Biochemist: The target is a bacterial CoA-binding protein: MDSEGRIAIVGLSPKEHRDSHKVAKYLIEHGHDVVPVHPKATEILGRKCYPNLKSVEGPIEVVDVFLNPDRVTNVAEEAVEIGAKYFWLQLGVINDDAAELVRQAGLSVVMDRCIKIEHERISRGS

The starting minibinder is: MTLEEAREIFKNNSKEEALKIVMDRLFYEENEIVYLEDDEEYKKEMKPFNKIEKEIFALIEELLAQ

Structural biologist: Every structure and every effect on binding here is a computational prediction, not a measurement.

Biochemist: Binder Phe27 rests against target Phe66 and Leu67. Does Phe27Glu disrupt association with the target?

Structural biologist: No, predicted association is about the same. Glu27 lies against target Arg18, while binder Asn31 loses its packing and hydrogen bonds at target Leu67 and Asn68, respectively. The changes may offset each other. The starting design remains our reference, the design each variant builds on and is compared with.

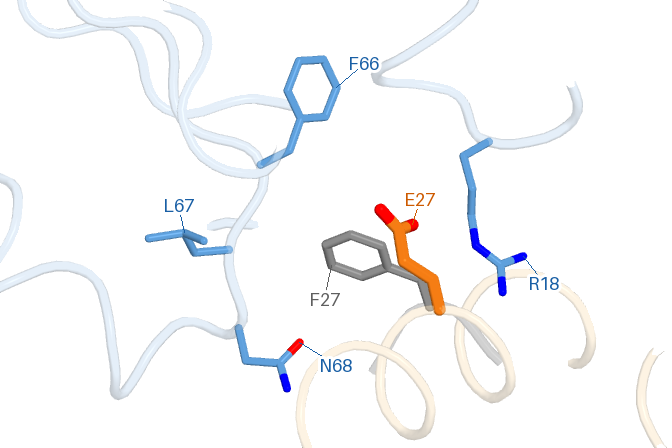
Phe27Glu near target Arg18, Phe66, Leu67 and Asn68, with the old side chain gray, the new one orange and target residues blue. Throughout, dashed lines are the polar contacts of just the one model drawn; the text counts only contacts that most of the models share.

Biochemist: Besides Phe27, the binder has Tyr28 against target Asn68, and Tyr35 against target Pro39, Leu67 and Arg71. Does Phe27His/Tyr28Gln/Tyr35Gln improve recognition?

Structural biologist: No, predicted recognition worsens, and the binder cannot be placed reliably. Trading these rings for more polar side chains probably costs packing, though no single mutation can be blamed.

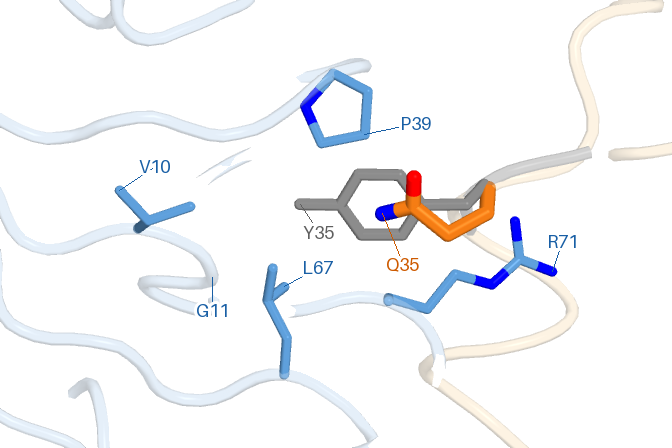
Tyr35Gln near target Pro39, Leu67 and Arg71.

Biochemist: How is binding affected by Tyr35Gln alone, at that same patch?

Structural biologist: Negatively, in the prediction, again without a dependable pose. Glutamine probably cannot replace the broad surface that the ring offers target Pro39, Leu67 and Arg71.

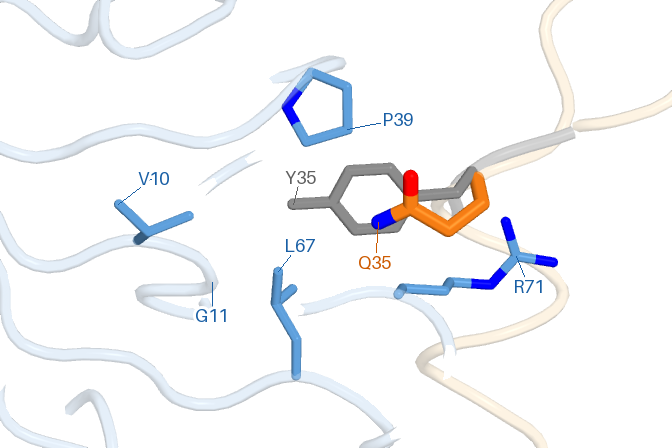
Tyr35Gln with target Val10, Gly11, Pro39, Leu67 and Arg71.

Biochemist: Binder Leu26 grazes target Arg18, binder Met46 grazes target Lys15, and binder Tyr28 meets target Asn68 through packing and a backbone hydrogen bond. Leu26Gln/Tyr28Ala/Met46Gln: good idea or bad?

Structural biologist: Bad idea; predicted binding drops sharply, and no clear docking emerges. Losing hydrophobic bulk might unsettle the binder's own helices as well as the interface.

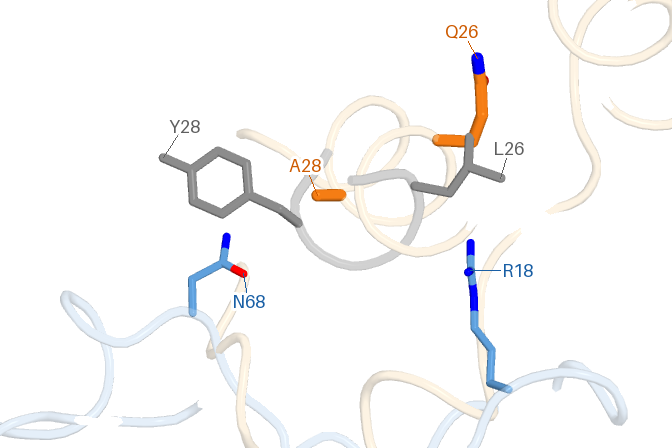
Tyr28Ala and Leu26Gln overlaid on the reference pose, near target Arg18 and Asn68.

Biochemist: Back to the ring against target Phe66 and Leu67. Does Phe27Ala disrupt association?

Structural biologist: No, association is predicted to improve, and this becomes the reference. Ala27 contacts target Arg18, and a small side chain may let the helix settle more comfortably. The gain comes despite binder Asp24 approaching the like-charged target Asp19, and binder Leu36 losing its backbone hydrogen bond to target Lys40.

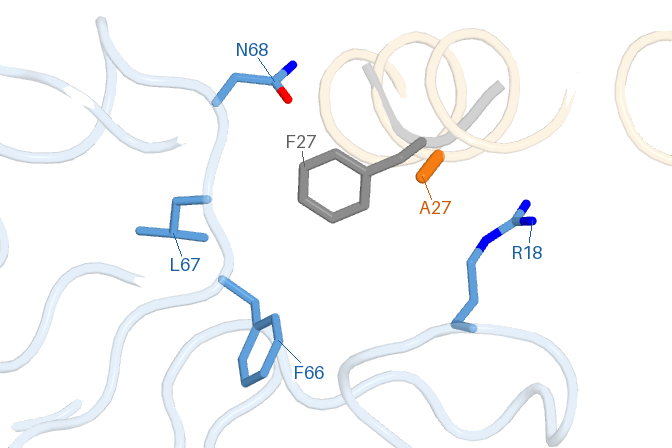
Phe27Ala among target Arg18, Phe66, Leu67 and Asn68.

Biochemist: Binder Phe57 leans on target His17. Does Phe57Lys improve recognition?

Structural biologist: No, modelled recognition is far worse, with no reliable placement. Lysine likely sacrifices packing while bringing positive charge toward a loop already carrying target Lys15 and Arg18.

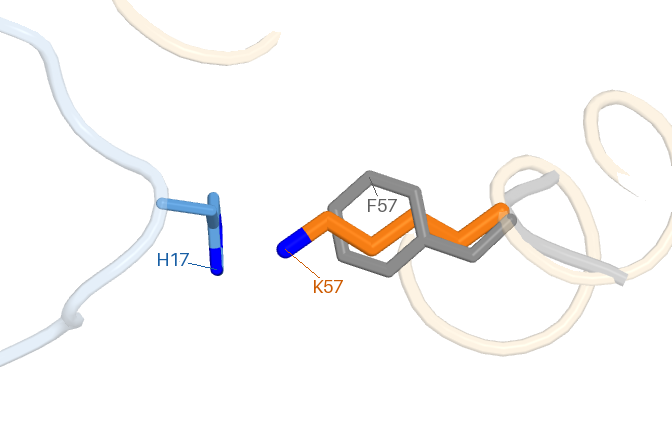
Phe57Lys overlaid on the reference pose, beside target His17.

Biochemist: Binder Glu30 and Glu53 both form salt bridges with target Lys15 and Arg18, and binder Leu26 brushes that arginine. How is binding affected by Leu26Phe/Glu30His/Glu53Tyr?

Structural biologist: Very negatively, by prediction, and the pose is uncertain. Removing both acids from that basic loop is a plausible cause, though this variant doesn't separate the mutations.

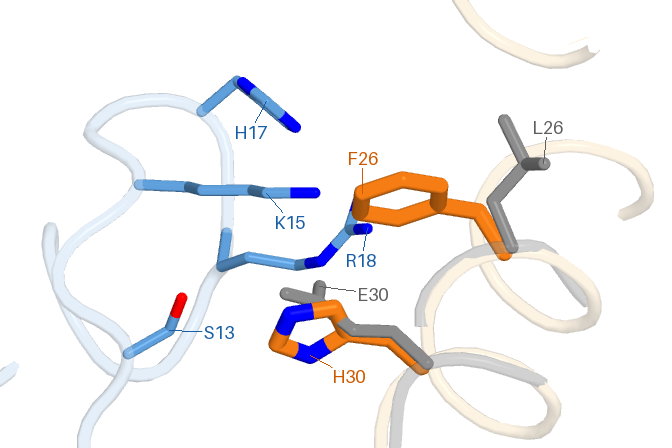
Glu30His and Leu26Phe overlaid on the reference pose, near target Ser13, Lys15, His17 and Arg18.

Biochemist: Binder Asp24 sits near target Asp19, binder Asn31 contacts target Leu67 and hydrogen-bonds to Asn68, and binder Val34 rests on target His38 and Pro39. Asp24Arg/Asn31Glu/Val34Asn: good idea or bad?

Structural biologist: Good idea; predicted affinity rises, making this the reference. Arg24 removes the like-charge pairing and skims target Leu91 and Gly92. Glu31 keeps a hydrogen bond to target Asn68's backbone and adds a salt bridge to target Arg71. Asn34 hydrogen-bonds to target His38, and the binder's backbone at 34 and 36 bonds to target Lys40. Binder Tyr28 and Glu32 lose their hydrogen bonds to target Asn68. Better charge matching may explain the gain, but the credit belongs to the set.

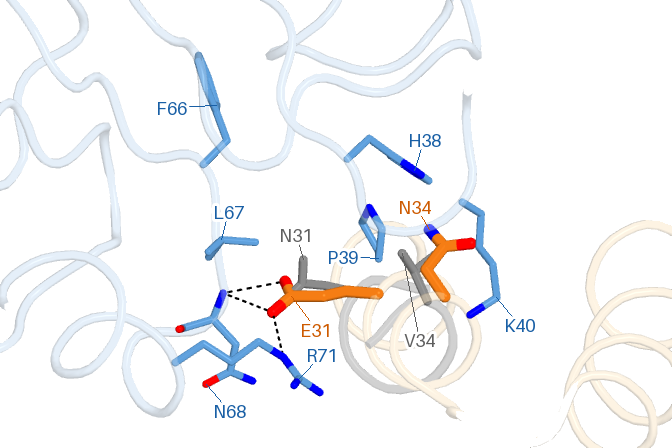
Asn31Glu and Val34Asn near target His38, Lys40, Asn68 and Arg71.

Biochemist: Binder Tyr42 lies against target Lys40. Does Tyr42Phe disrupt association?

Structural biologist: Yes, predicted association is badly disrupted. Phe42 still meets that lysine, but binder Asn34 loses its backbone bond to it. The hydroxyl may support the local geometry, though the contacts hardly explain so large a loss.

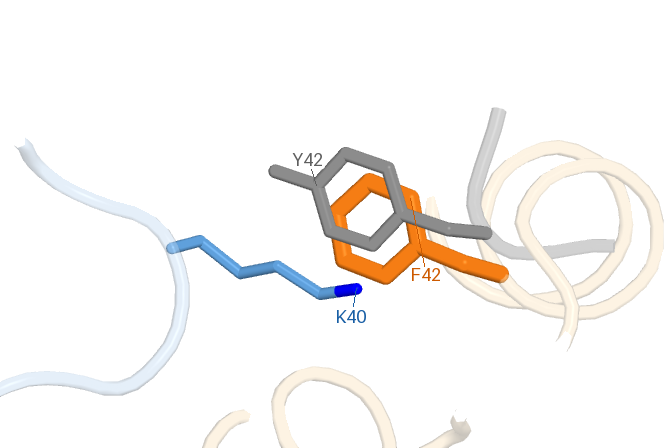
Tyr42Phe beside target Lys40.

Biochemist: Binder Glu32 pairs with target Arg71, binder Tyr35 covers target Pro39, Leu67 and Arg71, and binder Asn50 hydrogen-bonds to target Lys15. Does Glu32Gln/Tyr35Phe/Asn50Thr improve recognition?

Structural biologist: No, computed recognition worsens greatly, leaving no trustworthy pose. The mutations look mild, but together they remove a charge and a hydroxyl and shorten a hydrogen-bonding side chain, perhaps weakening several contacts at once.

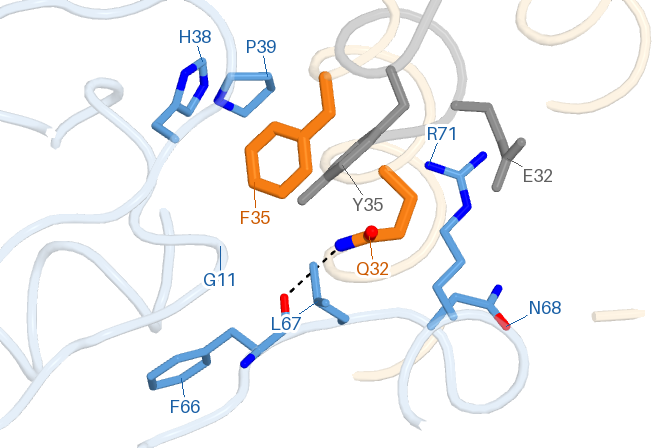
Tyr35Phe and Glu32Gln near target Pro39, Leu67, Asn68 and Arg71.

Biochemist: Binder Glu53 bridges target Lys15 and Arg18 and hydrogen-bonds to target His17. How is binding affected by Glu53Arg?

Structural biologist: Very negatively, according to the prediction, with no settled placement. Reversing the charge probably turns attraction to that loop into repulsion.

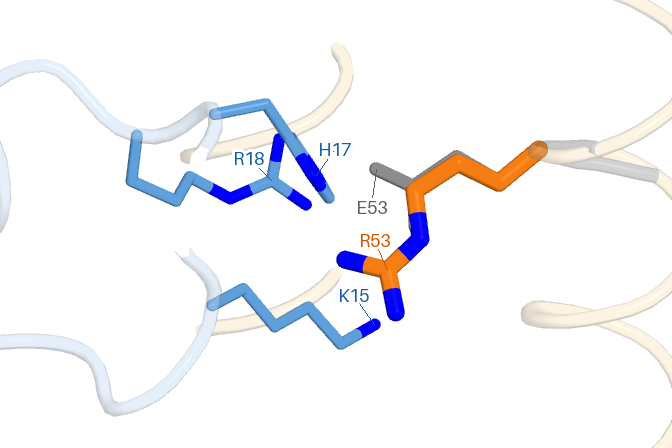
Glu53Arg overlaid on the reference pose, near target Lys15, His17 and Arg18.

Biochemist: Binder Leu26 and Phe49 lightly touch target Arg18, the latter also target Lys15, while binder Tyr35 covers the patch around target Pro39. Leu26Trp/Tyr35Phe/Phe49Gln: good idea or bad?

Structural biologist: Bad idea; expected binding falls steeply, and the pose is unresolved. Tyr35Phe recurs in a losing variant, so the hydroxyl may matter, but altered packing between the binder's helices could equally be responsible.

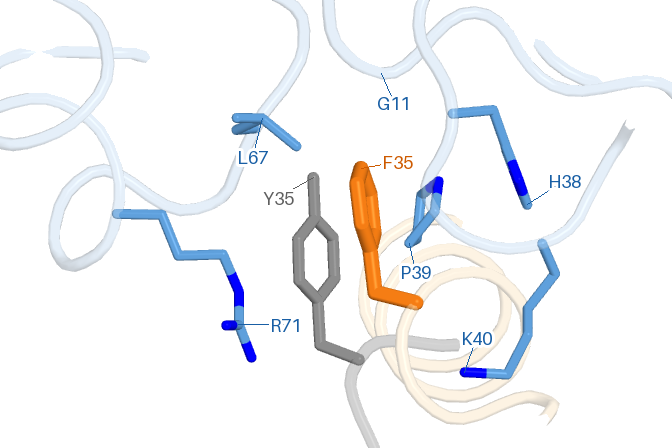
Tyr35Phe overlaid on the reference pose, near target Pro39, Leu67 and Arg71.

Biochemist: Returning to the acid facing target Lys15, His17 and Arg18, does Glu53Lys disrupt association?

Structural biologist: Yes, predicted association is severely disrupted, without a credible pose. As with arginine, a positive charge seems unwelcome here.

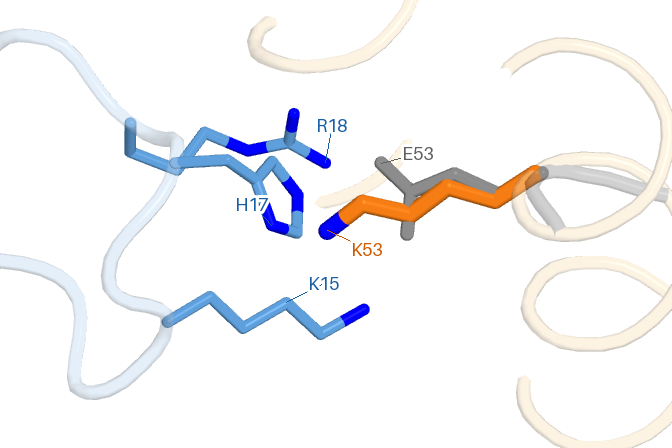
Glu53Lys overlaid on the reference pose, near target Lys15, His17 and Arg18.

Biochemist: Does Glu53Met, a neutral replacement for that salt-bridging acid, improve recognition?

Structural biologist: No, modelled recognition is again far worse and the placement uncertain. Repulsion therefore seems only part of the story: the carboxylate's own interactions probably matter.

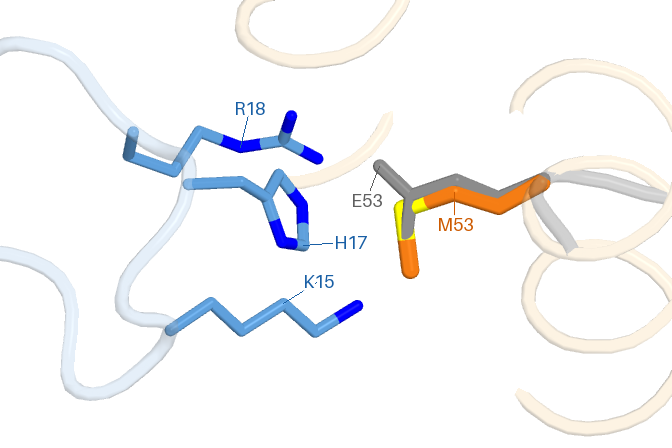
Glu53Met overlaid on the reference pose, near target Lys15, His17 and Arg18.

Biochemist: Binder Arg24 only skims target Leu91 and Gly92. How is binding affected by Arg24Gln?

Structural biologist: Negatively, by a wide predicted margin. Gln24 skims the same residues, yet binder Glu31 loses its salt bridge to target Arg71, and binder Asn34 its backbone bond to target Lys40. Arginine may help position the helix indirectly; its own contacts don't explain the result.

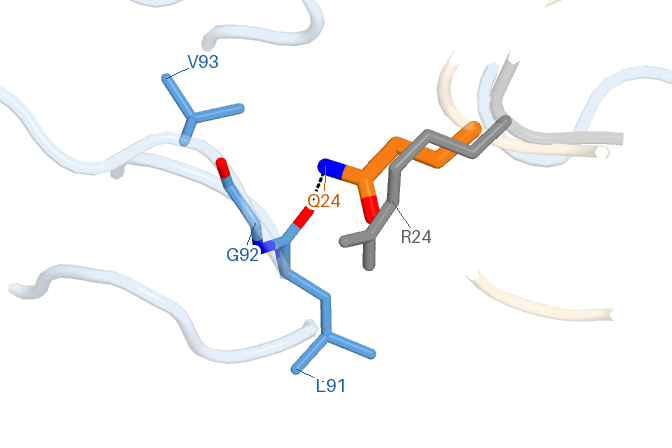
Arg24Gln near target Leu91, Gly92 and Val93.

Biochemist: Phe57Leu replaces the ring resting on target His17. Good idea or bad?

Structural biologist: Good idea; predicted affinity rises, and this is now the reference. Leu57 keeps the contact, and binder Glu53 now also packs against that histidine. A smaller side chain that stays hydrophobic, unlike lysine, may allow a closer fit.

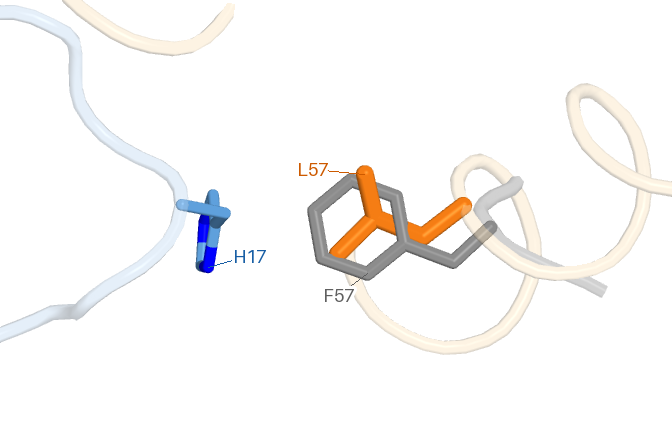
Phe57Leu beside target His17.

Biochemist: Binder Tyr28 now lies against target Asn68 and Pro69, while binder Lys44 and Glu62 make no lasting target contact. Does Tyr28Ser/Lys44Arg/Glu62Lys disrupt association?

Structural biologist: No, association is promoted in the prediction, so this becomes the reference. Ser28 hydrogen-bonds to target Asn68 through both backbone and side chain. Binder Glu32 regains its bond to that asparagine, though it nears the like-charged target Asp70, and binder Met23 meets target His17. Arg44 and Lys62 still lack steady target contacts, so serine is the likeliest contributor, but it isn't tested alone.

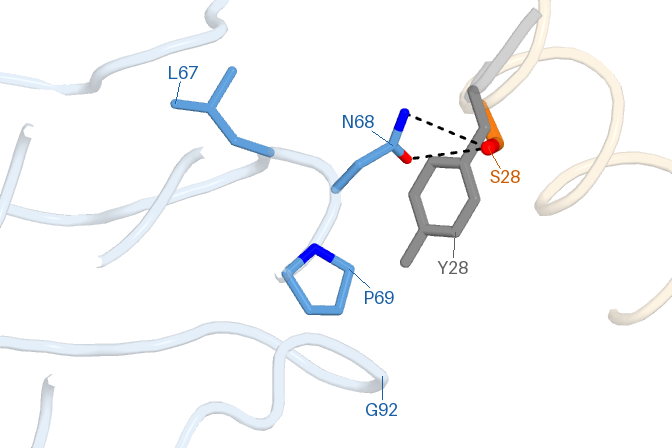
Tyr28Ser near target Leu67, Asn68, Pro69 and Gly92.

Biochemist: Binder Arg24 grazes target Leu91, binder Ala27 touches target Arg18, and binder Glu30 bridges target Lys15 and Arg18. Does Arg24Leu/Ala27Leu/Glu30Leu improve recognition?

Structural biologist: No, predicted recognition is much worse, with no convincing pose. Leucine cannot replace the salt bridges and may crowd position 27, and losing Arg24 could also contribute.

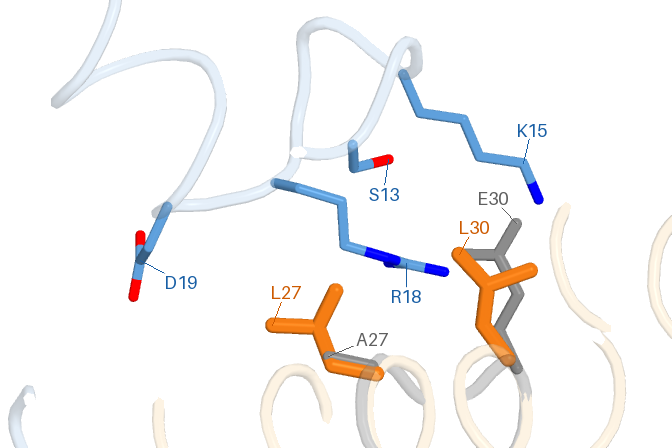
Glu30Leu and Ala27Leu overlaid on the reference pose, near target Ser13, Lys15, Arg18 and Asp19.

Biochemist: Binder Leu26 just brushes target Arg18. How is binding affected by Leu26Phe alone?

Structural biologist: Negatively, as modelled. Phe26 still brushes that arginine, but binder Ala27 loses its contact with it, suggesting that the extra bulk disturbs the neighbouring fit.

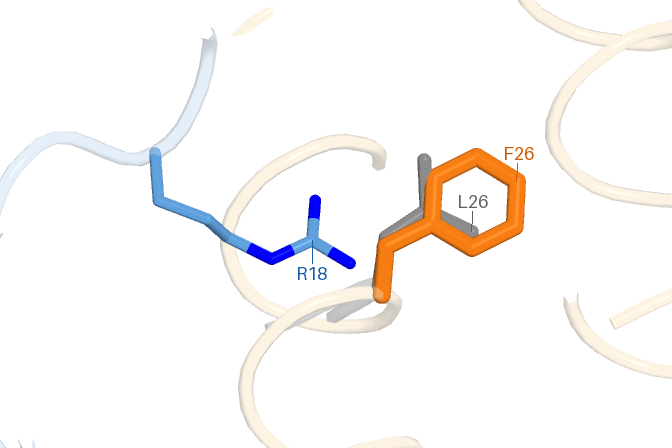
Leu26Phe beside target Arg18.

Biochemist: Which design comes out best overall?

Structural biologist: The reference carrying Asp24Arg/Phe27Ala/Tyr28Ser/Asn31Glu/Val34Asn/Lys44Arg/Phe57Leu/Glu62Lys. Its interface is confidently modelled, and its predicted binding is far better than the starting design's.

Its sequence is: MTLEEAREIFKNNSKEEALKIVMRRLASEEEEINYLEDDEEYKREMKPFNKIEKEILALIEKLLAQ

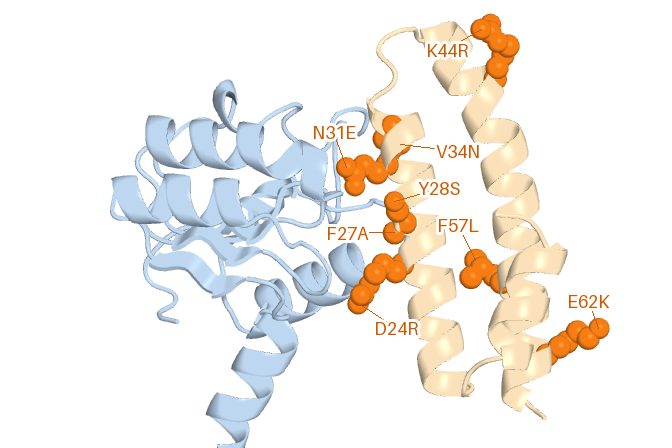
The final complex, with the target pale blue, the binder pale orange and side chains that differ from the start as orange spheres.

Biochemist: So what does this target want from a binder?

Structural biologist: The predictions favor acids facing its basic residues: binder Glu30 and Glu53 toward target Lys15 and Arg18, and binder Glu31 and Glu32 toward target Arg71. The case is clearest for Glu53. They also favor binder Tyr35 over target Pro39 and Leu67, binder Tyr42, hydroxyl included, against target Lys40, and binder Arg24, despite its sparse contacts.

Elsewhere, modest size is preferred: alanine at binder position 27 and leucine at 26 and 57. Hydrogen-bonding Ser28 and Asn34 on the binder appear to suit target Asn68 and His38, though each arrives with other mutations. The predictions argue against a positive charge at binder position 53 or 57, removing the acid at 53, glutamine at 24 or 35, and extra bulk at 26.